Designing a minibinder for (+)-neomenthol dehydrogenase

How can one small protein satisfy both the backbone hydrogen-bonding groups of a strand and the greasy side chains around it, with charged residues close by? That is the problem posed by this site on (+)-neomenthol dehydrogenase from flowering plants (Mesangiospermae).

The target sequence, which may be a single domain: MGHKEKAKERKDKRLQEISLLRTIPYADHQSEFGDWLKENYGGLDILVNNAGVNFNFGSNNSVEHANLVIETNYFGTKRMIEAMIPLMKPSSAGGRIVNVSSRLGRLNGKRNRLENEELKEKLSNIETLTEELIDDMVATFLKQVEDGTWKSGGWPPTFTDYSMSKLAVNAYTRFMAHKLSERPDGEKIFINSYCPGWVKTALTGYAGSVSVEDGADSGVWLSLLPDQAITGKFFAERREINF

The starting binder, 76 residues long: MPPYRSLSFFRGVPRDDDDRFVIVLRSPRPFSPEDERRLVDVLAALFRGEAASADDLYDALKPLLAPPFRVFDPDA

Co-folded model of the target and the binder:
């Protein structure tokens, strides 16, 4: 069998199977991973961002933990989205990005919310919601953690560094949904976030009341959702809820 | 609606040489209800957060990825 025939046979076999690739260290090799993904799979259809660390079961928003939580949950998600968007395949169905977030990151949560009304107004208005606004918000929070002044900064009172990281993810989801809506028809990408609930995981110290399978359900549902009109929204238990 | 044939799960973004994962799942056809349940199990395994390395995560996911799911070696 010739080289081209063997390559075609391997490509055809891959197209008939669901496959898992081990993670490639993407920070220094994103273009190589992207090229490989495009060459072998034609690009990406669905991205699920499951970045989530939380140290509040043993800390009070220490400088070290707040930086790690924000860097992992927000900036890590942001960088992955930015790297993968150029690799998302054009299709009439549109691409899907699903960010695993939290009710603790709600702008208008009943018991855990941002109390800075001016900032809240800017984050809730698509005309003033920018990437810079979100980045400045988390930078201001981190500076106040470093200075020891964050408790008076109007930040969400519960698991504050984690809550801020997920608020940033939710806000970024809305920002990116608006930005991505400017793409041509056939190149749309729909991006949403969701709360998996209080899941029995290492992140919750196994204290949650939600099974890992139930926590994953809405993420898979959003990933496979046929409705092209749903973007920039926040979900729990397969239902849209207020950000 | 056209089928979704590739899906990536991302777990964490390390600062340097740590175990950030991009898991690519690909199907030549629309995901069936059985495939959807397996996708839930994959994401659930990521939620558990017990893996200390890429190899540990791979070992935890491997039983969930039995046929029709398969693991491709990127070096093959």
């Amino acid at each position: 069998m010739g080289h081209k025939e063997k390559a075609k046979e391997r490509k055809d076999k891959r197209l008939q199977e669901i496959s898992l690739l081990r993670t490639i260290p993407y920070a220094d090799h994103q273009s190589e991973f992207g090229d490989w993904l495009k060459e072998n799979y034609g690009g990406l259809d669905i991205l699920v961002n499951n970045a989530g660390v939380n140290f509040n079961f043993g800390s009070n928003n220490s400088v070290e933990h707040a930086n790690l939580v924000i860097e992992t949950n927000y900036f890590g998600t942001k960088r992955m989205i930015e790297a993968m968007i150029p690799l998302m395949k054009p299709s009439s169905a549109g691409g899907r990005i699903v960010n695993v977030s939290s009710r603790l990151g709600r702008l208008n949560g009943k018991r855990n919310r941002l109390e800075n009304e001016e900032l809240k107004e800017k984050l809730s208005n698509i005309e003033t919601l920018t990437e810079e606004l979100i980045d400045d918000m988390v930078a201001t929070f981190l500076k106040q953690v470093e200075d020891g002044t964050w408790k008076s900064g109007g930040w969400p009172p519960t698991f504050t560094d984690y809550s801020m990281s997920k608020l940033a993810v939710n806000a970024y989801t809305r920002f990116m949904a608006h930005k991505l809506s400017e793409r041509p028809d056939g190149e749309k990408i729909f991006i949403n976030s969701y709360c998996p609930g209080w899941v029995k995981t290492a992140l919750t110290g196994y204290a949650g009341s939600v099974s890992v399978e139930d926590g994953a359900d809405s993420g898979v549902w959003l990933s496979l959702l046929p409705d092209q009109a749903i973007t920039g929204k926040f979900f729990a238990e397969r239902r849209e809820i207020n950000f | 609606m056209p089928p979704y044939r590739s899906l990536s799960f991302f777990r964490g973004v390390p600062r340097d040489d740590d175990d950030r994962f991009v898991i690519v799942l690909r199907s030549p056809r629309p995901f069936s209800p059985e495939d959807e349940r397996r996708l839930v199990d994959v994401l659930a395994a990521l939620f558990r957060g017990e893996a200390a390395s890429a190899d540990d995560l791979y070992d935890a996911l491997k039983p969930l990825l039995a046929p029709p799911f398969r693991v491709f070696d990127p070096d093959a």

Every structure here is predicted, and every effect on binding is computed from those structures rather than measured. Each trial edits the running best, initially the starting binder, and is compared with it.

Binder F47, in the first helix, nestles among target N50, V100, P196, V212, G215 and A216. What does F47Y do? Predicted binding is reduced, and the variant cannot be placed reliably on the target. This largely nonpolar pocket probably has little room for an added hydroxyl.

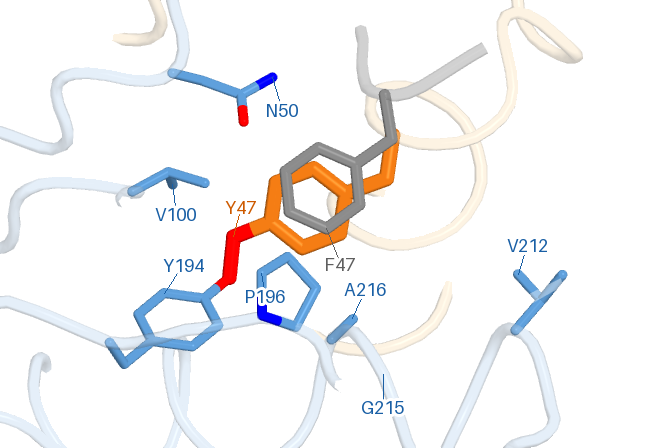
F47Y amid target N50, V100, P196 and V212, with the old side chain gray, the new one orange and target residues blue. These views use one predicted model apiece and draw its polar contacts as dashes; only those that persist from model to model count as bonds in the text.

Binder L7, in the first strand, rests against target I46 and V48, while loop residue E50 hydrogen-bonds to target Y206. How does L7R/E50D fare? Predicted binding is essentially unchanged, and the pair is not kept. The binder shifts, its arginine grazing target L203 and its aspartate target A202 and Y206. Binder Y4 leaves target I46 and R96, but a new backbone hydrogen bond between binder I23 and target V48 may compensate.

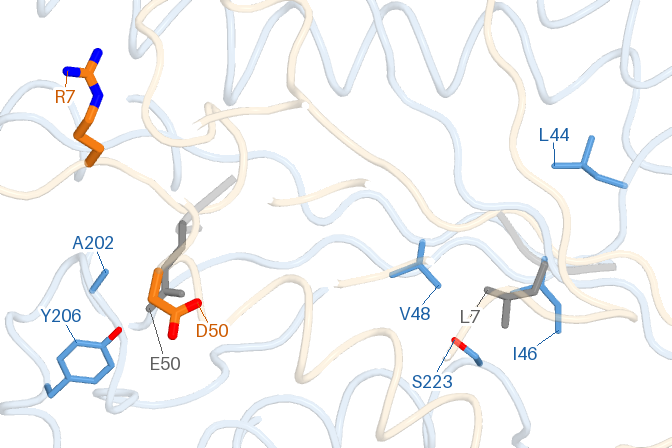
L7R/E50D with target I46, V48, A202 and Y206.

On the binder's second strand, V24 meets target L21, F33 and L37. What follows from V24W? The edit is predicted to be damaging, leaving no dependable bound arrangement. Tryptophan is hydrophobic like its neighbours, but presumably too large here.

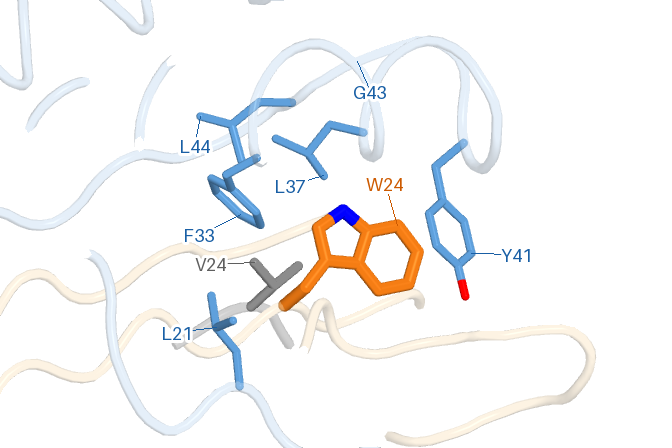
V24W beside target L21, F33 and L37.

Binder I23, on that same strand, touches target L20, and A44 in the first helix touches target V212 and E213. What about I23M/A44F? Predicted binding is reduced, and the binder's position becomes uncertain. Phenylalanine may crowd the target helix, although either edit could be responsible.

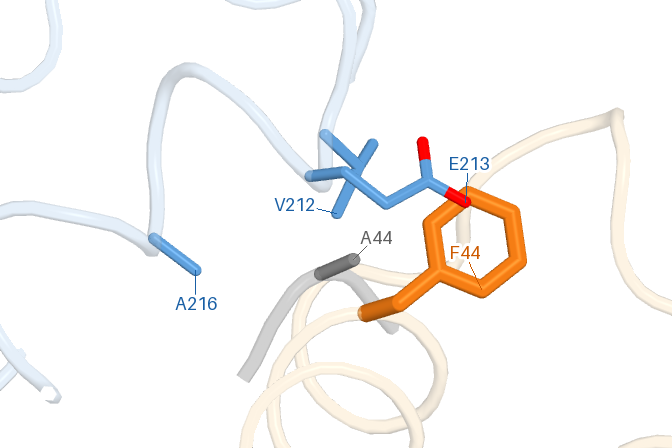
A44F facing target V212, E213 and A216.

Binder loop residue F31 leans on target L224, while D35 in the first helix has no consistent partner. What is the effect of F31W/D35E? Predicted binding is greatly reduced, and no trustworthy complex emerges. The larger ring may fit poorly, but the contacts do not explain so large a loss or separate the edits.

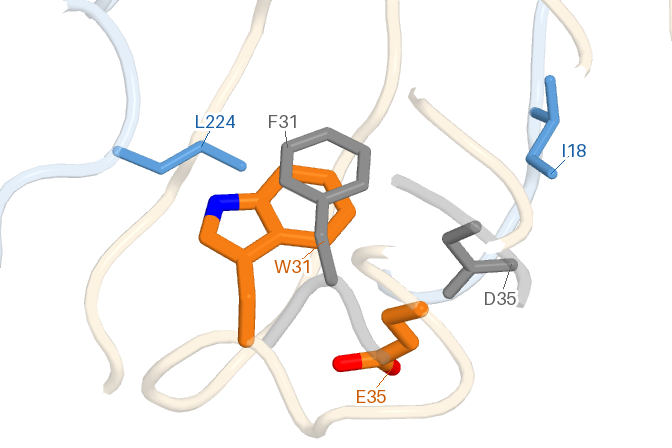
F31W/D35E with target I18 and L224.

In the binder's first helix, E36 lies against target L224, and loop residue E50 bonds to target Y206. Where does E36D/E50L lead? The pair is predicted to be tolerated, and the running best stays. Neither new residue holds a steady contact, suggesting that the original contacts are dispensable. The binder shifts, with Y4 trading target I46 and R96 for target Y41.

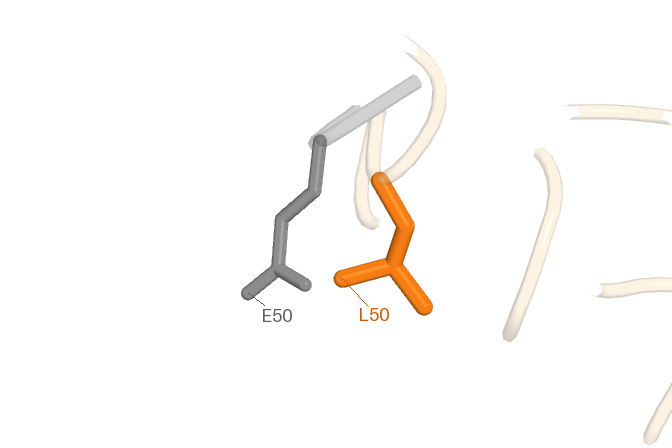
E50L, with the old binder laid onto the new pose and no target residue near enough to draw.

Binder L25, in the second strand, contacts target I18. What happens when L25E introduces a charge? Predicted binding is about unchanged, so leucine stays. Glutamate finds no lasting partner, and the binder moves, again separating its Y4 from target I46 and R96. The position may be exposed enough to keep the charge in water.

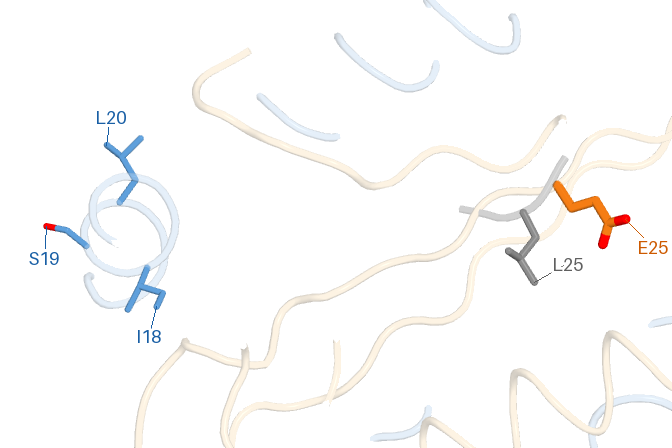
L25E near target I18, S19 and L20.

Near the binder's C terminus, loop residue V71 sits against target L20. How does V71G turn out? It is predicted to be damaging, with no well-defined docking. Glycine removes the side chain and loosens the backbone, either of which could weaken the loop's hold.

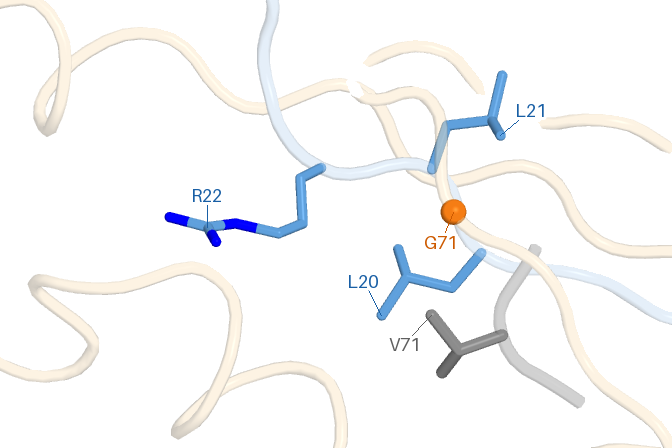
V71G laid onto the earlier pose, with target L20, L21 and R22.

Binder V40, in the first helix, touches target E213 and V220. What does V40L bring? Predicted binding is reduced, and the modelled placement is unreliable. The longer side chain may require an adjustment between the helices that this version of the binder cannot easily make.

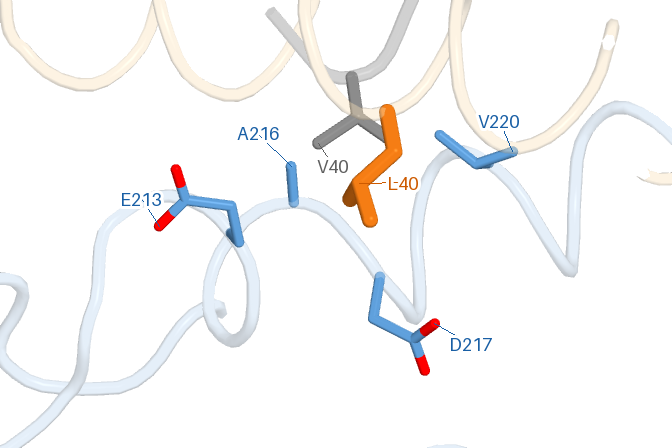
V40L opposite target E213, A216, D217 and V220.

Binder Y4, in the opening loop, contacts target I46, R96 and L224 and hydrogen-bonds to target R96 and the A93 backbone. What comes of Y4Q? The edit is predicted to be damaging, and no clear binding mode remains. Earlier variants lose the target I46 and R96 contacts without penalty, so the ring's other packing or its shaping of the loop may matter more.

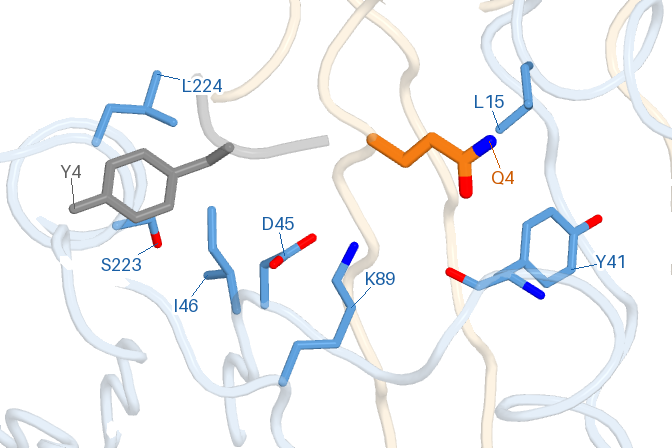
Y4Q laid onto the earlier pose, with target D45, I46 and L224.

Binder loop residue V13 only brushes target T72, and L46 in the first helix only brushes target N50. How does V13R/L46Q perform? Predicted binding is reduced, with no convincing placement. Such faint contacts do not explain the loss; replacing nonpolar side chains with polar ones might disturb the binder's own fold.

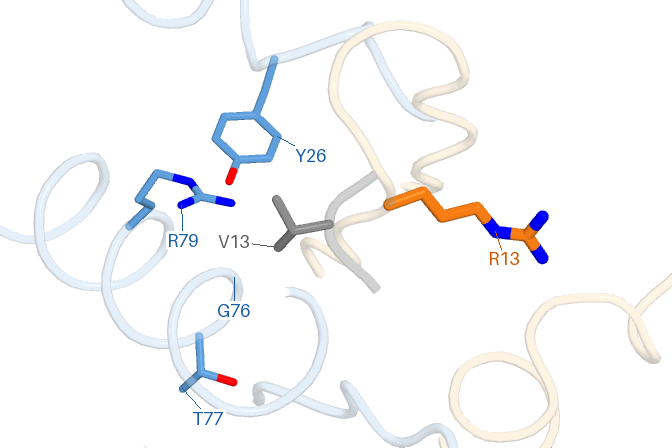
V13R laid onto the earlier pose, with target Y26, G76, T77 and R79.

And L46F alone, at the leucine that skims target N50? This too is predicted to be damaging, leaving the complex ill-defined. Leucine may suit the local packing in both size and polarity, although glutamine has not been tested alone.

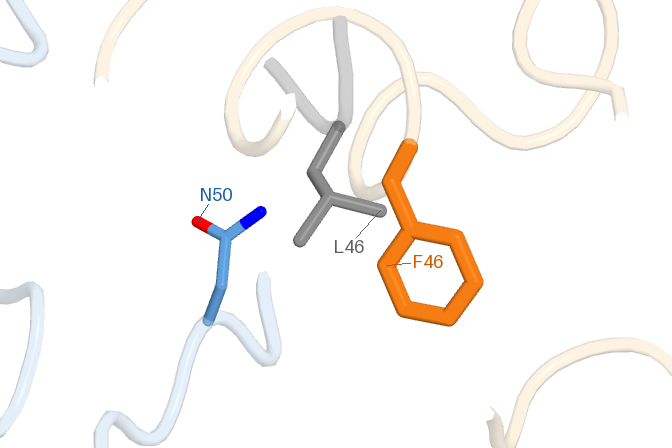
L46F next to target N50.

Binder S8, in the first strand, touches target L44 and pairs its backbone with target I46 and V48. What does S8I do? Predicted binding is greatly improved, and this becomes the running best. Isoleucine keeps those contacts and also reaches target F33 and L47. It probably fills a hydrophobic space that serine leaves open, and its branched shape favors a strand. The binder shifts, bringing its P2 to target P226 while losing some second-strand contacts.

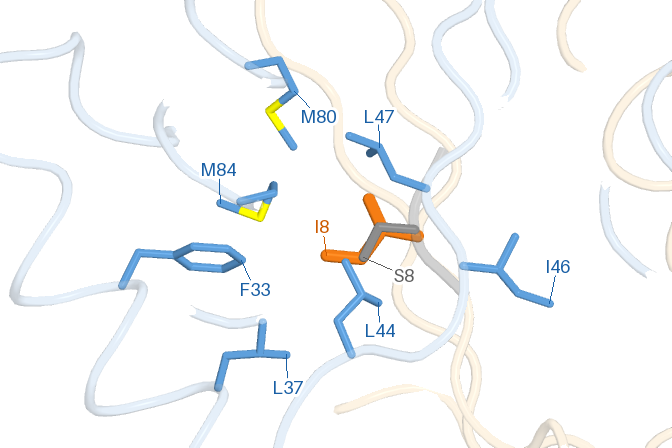
S8I among target F33, L37, L44 and L47.

In this running best, binder L7 touches target I46, and loop residue D19 has no stable target contact. What results from L7I/D19R? The pair is predicted to be advantageous, and both edits are carried forward. Isoleucine contacts target I46 and V48, while arginine remains unengaged and binder F31 loses target I46 and L224. Better strand packing is a plausible cause, but the charge reversal could also contribute.

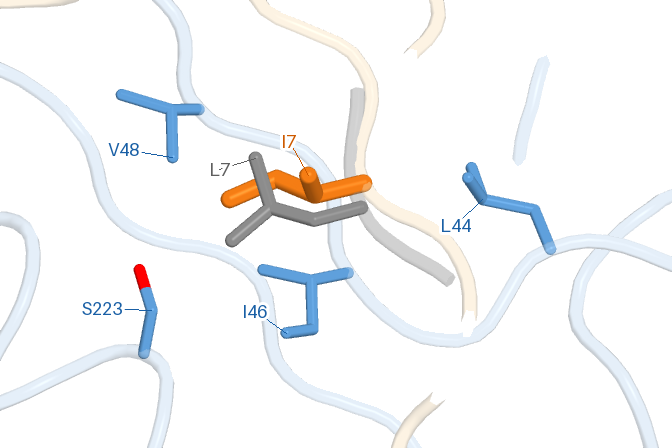
L7I alongside target I46 and V48.

Binder L39, in the first helix, rests on target V220. How does L39F compare? It is predicted to be severely damaging and is dropped. Phenylalanine touches both target V220 and L224, but binder P2 loses target L224, L225 and P226. The ring seems to gain its contact by displacing the opening loop.

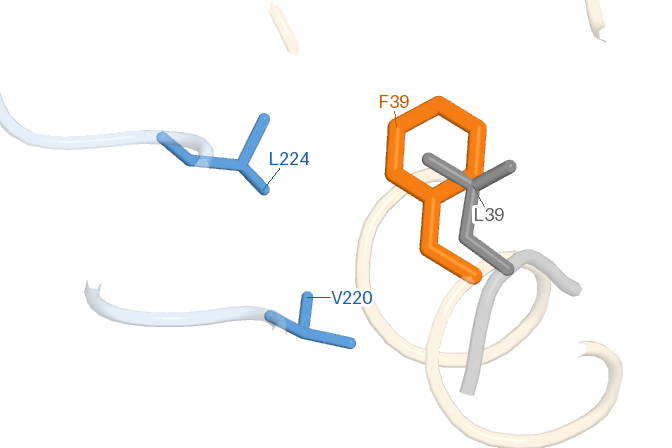
L39F with target V220 and L224.

Binder S6, in the first strand, hydrogen-bonds to target D45 and I46, and V40 still touches target E213 and V220. What does S6T/V40L yield? Predicted binding is roughly unchanged, and neither edit is kept. Threonine maintains backbone pairing and touches target L44, while leucine meets target E213 and D217. V40L alone is predicted to be damaging in the starting binder, so the retained edits or S6T may help accommodate it.

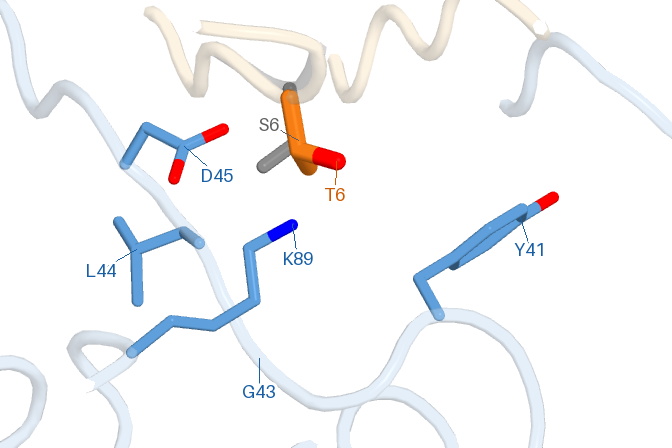
S6T near target G43, L44 and D45.

The best design overall carries L7I/S8I/D19R, with a confidently modelled interface and predicted binding greatly improved over the start.

Its sequence: MPPYRSIIFFRGVPRDDDRRFVIVLRSPRPFSPEDERRLVDVLAALFRGEAASADDLYDALKPLLAPPFRVFDPDA

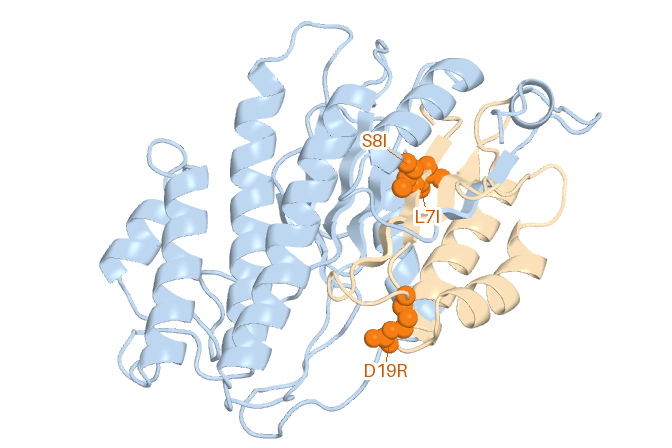
The final complex, with the target pale blue, the binder pale orange and the L7I/S8I/D19R side chains as orange spheres.

The predictions favor a binder whose first strand pairs with the target backbone at I46, V48 and N50 and carries branched hydrophobic side chains. The clearest case is isoleucine at binder position 8, against target F33, L37, L44 and L47. Isoleucine at position 7 is supported only together with D19R. Around this strand, the predictions favor keeping the binder's aromatic Y4, phenylalanine in the pocket at 47, compact valines at 24 and 71, and leucines at 39 and 46. Binder positions 25, 36 and 50 appear more forgiving.

The predictions argue against larger aromatic side chains at binder positions 24, 39, 46 and 47, and less certainly at 31 and 44. They also disfavor removing the ring at 4 or the side chain at 71. Added bulk seems to help where it fills an open space without displacing a neighbour.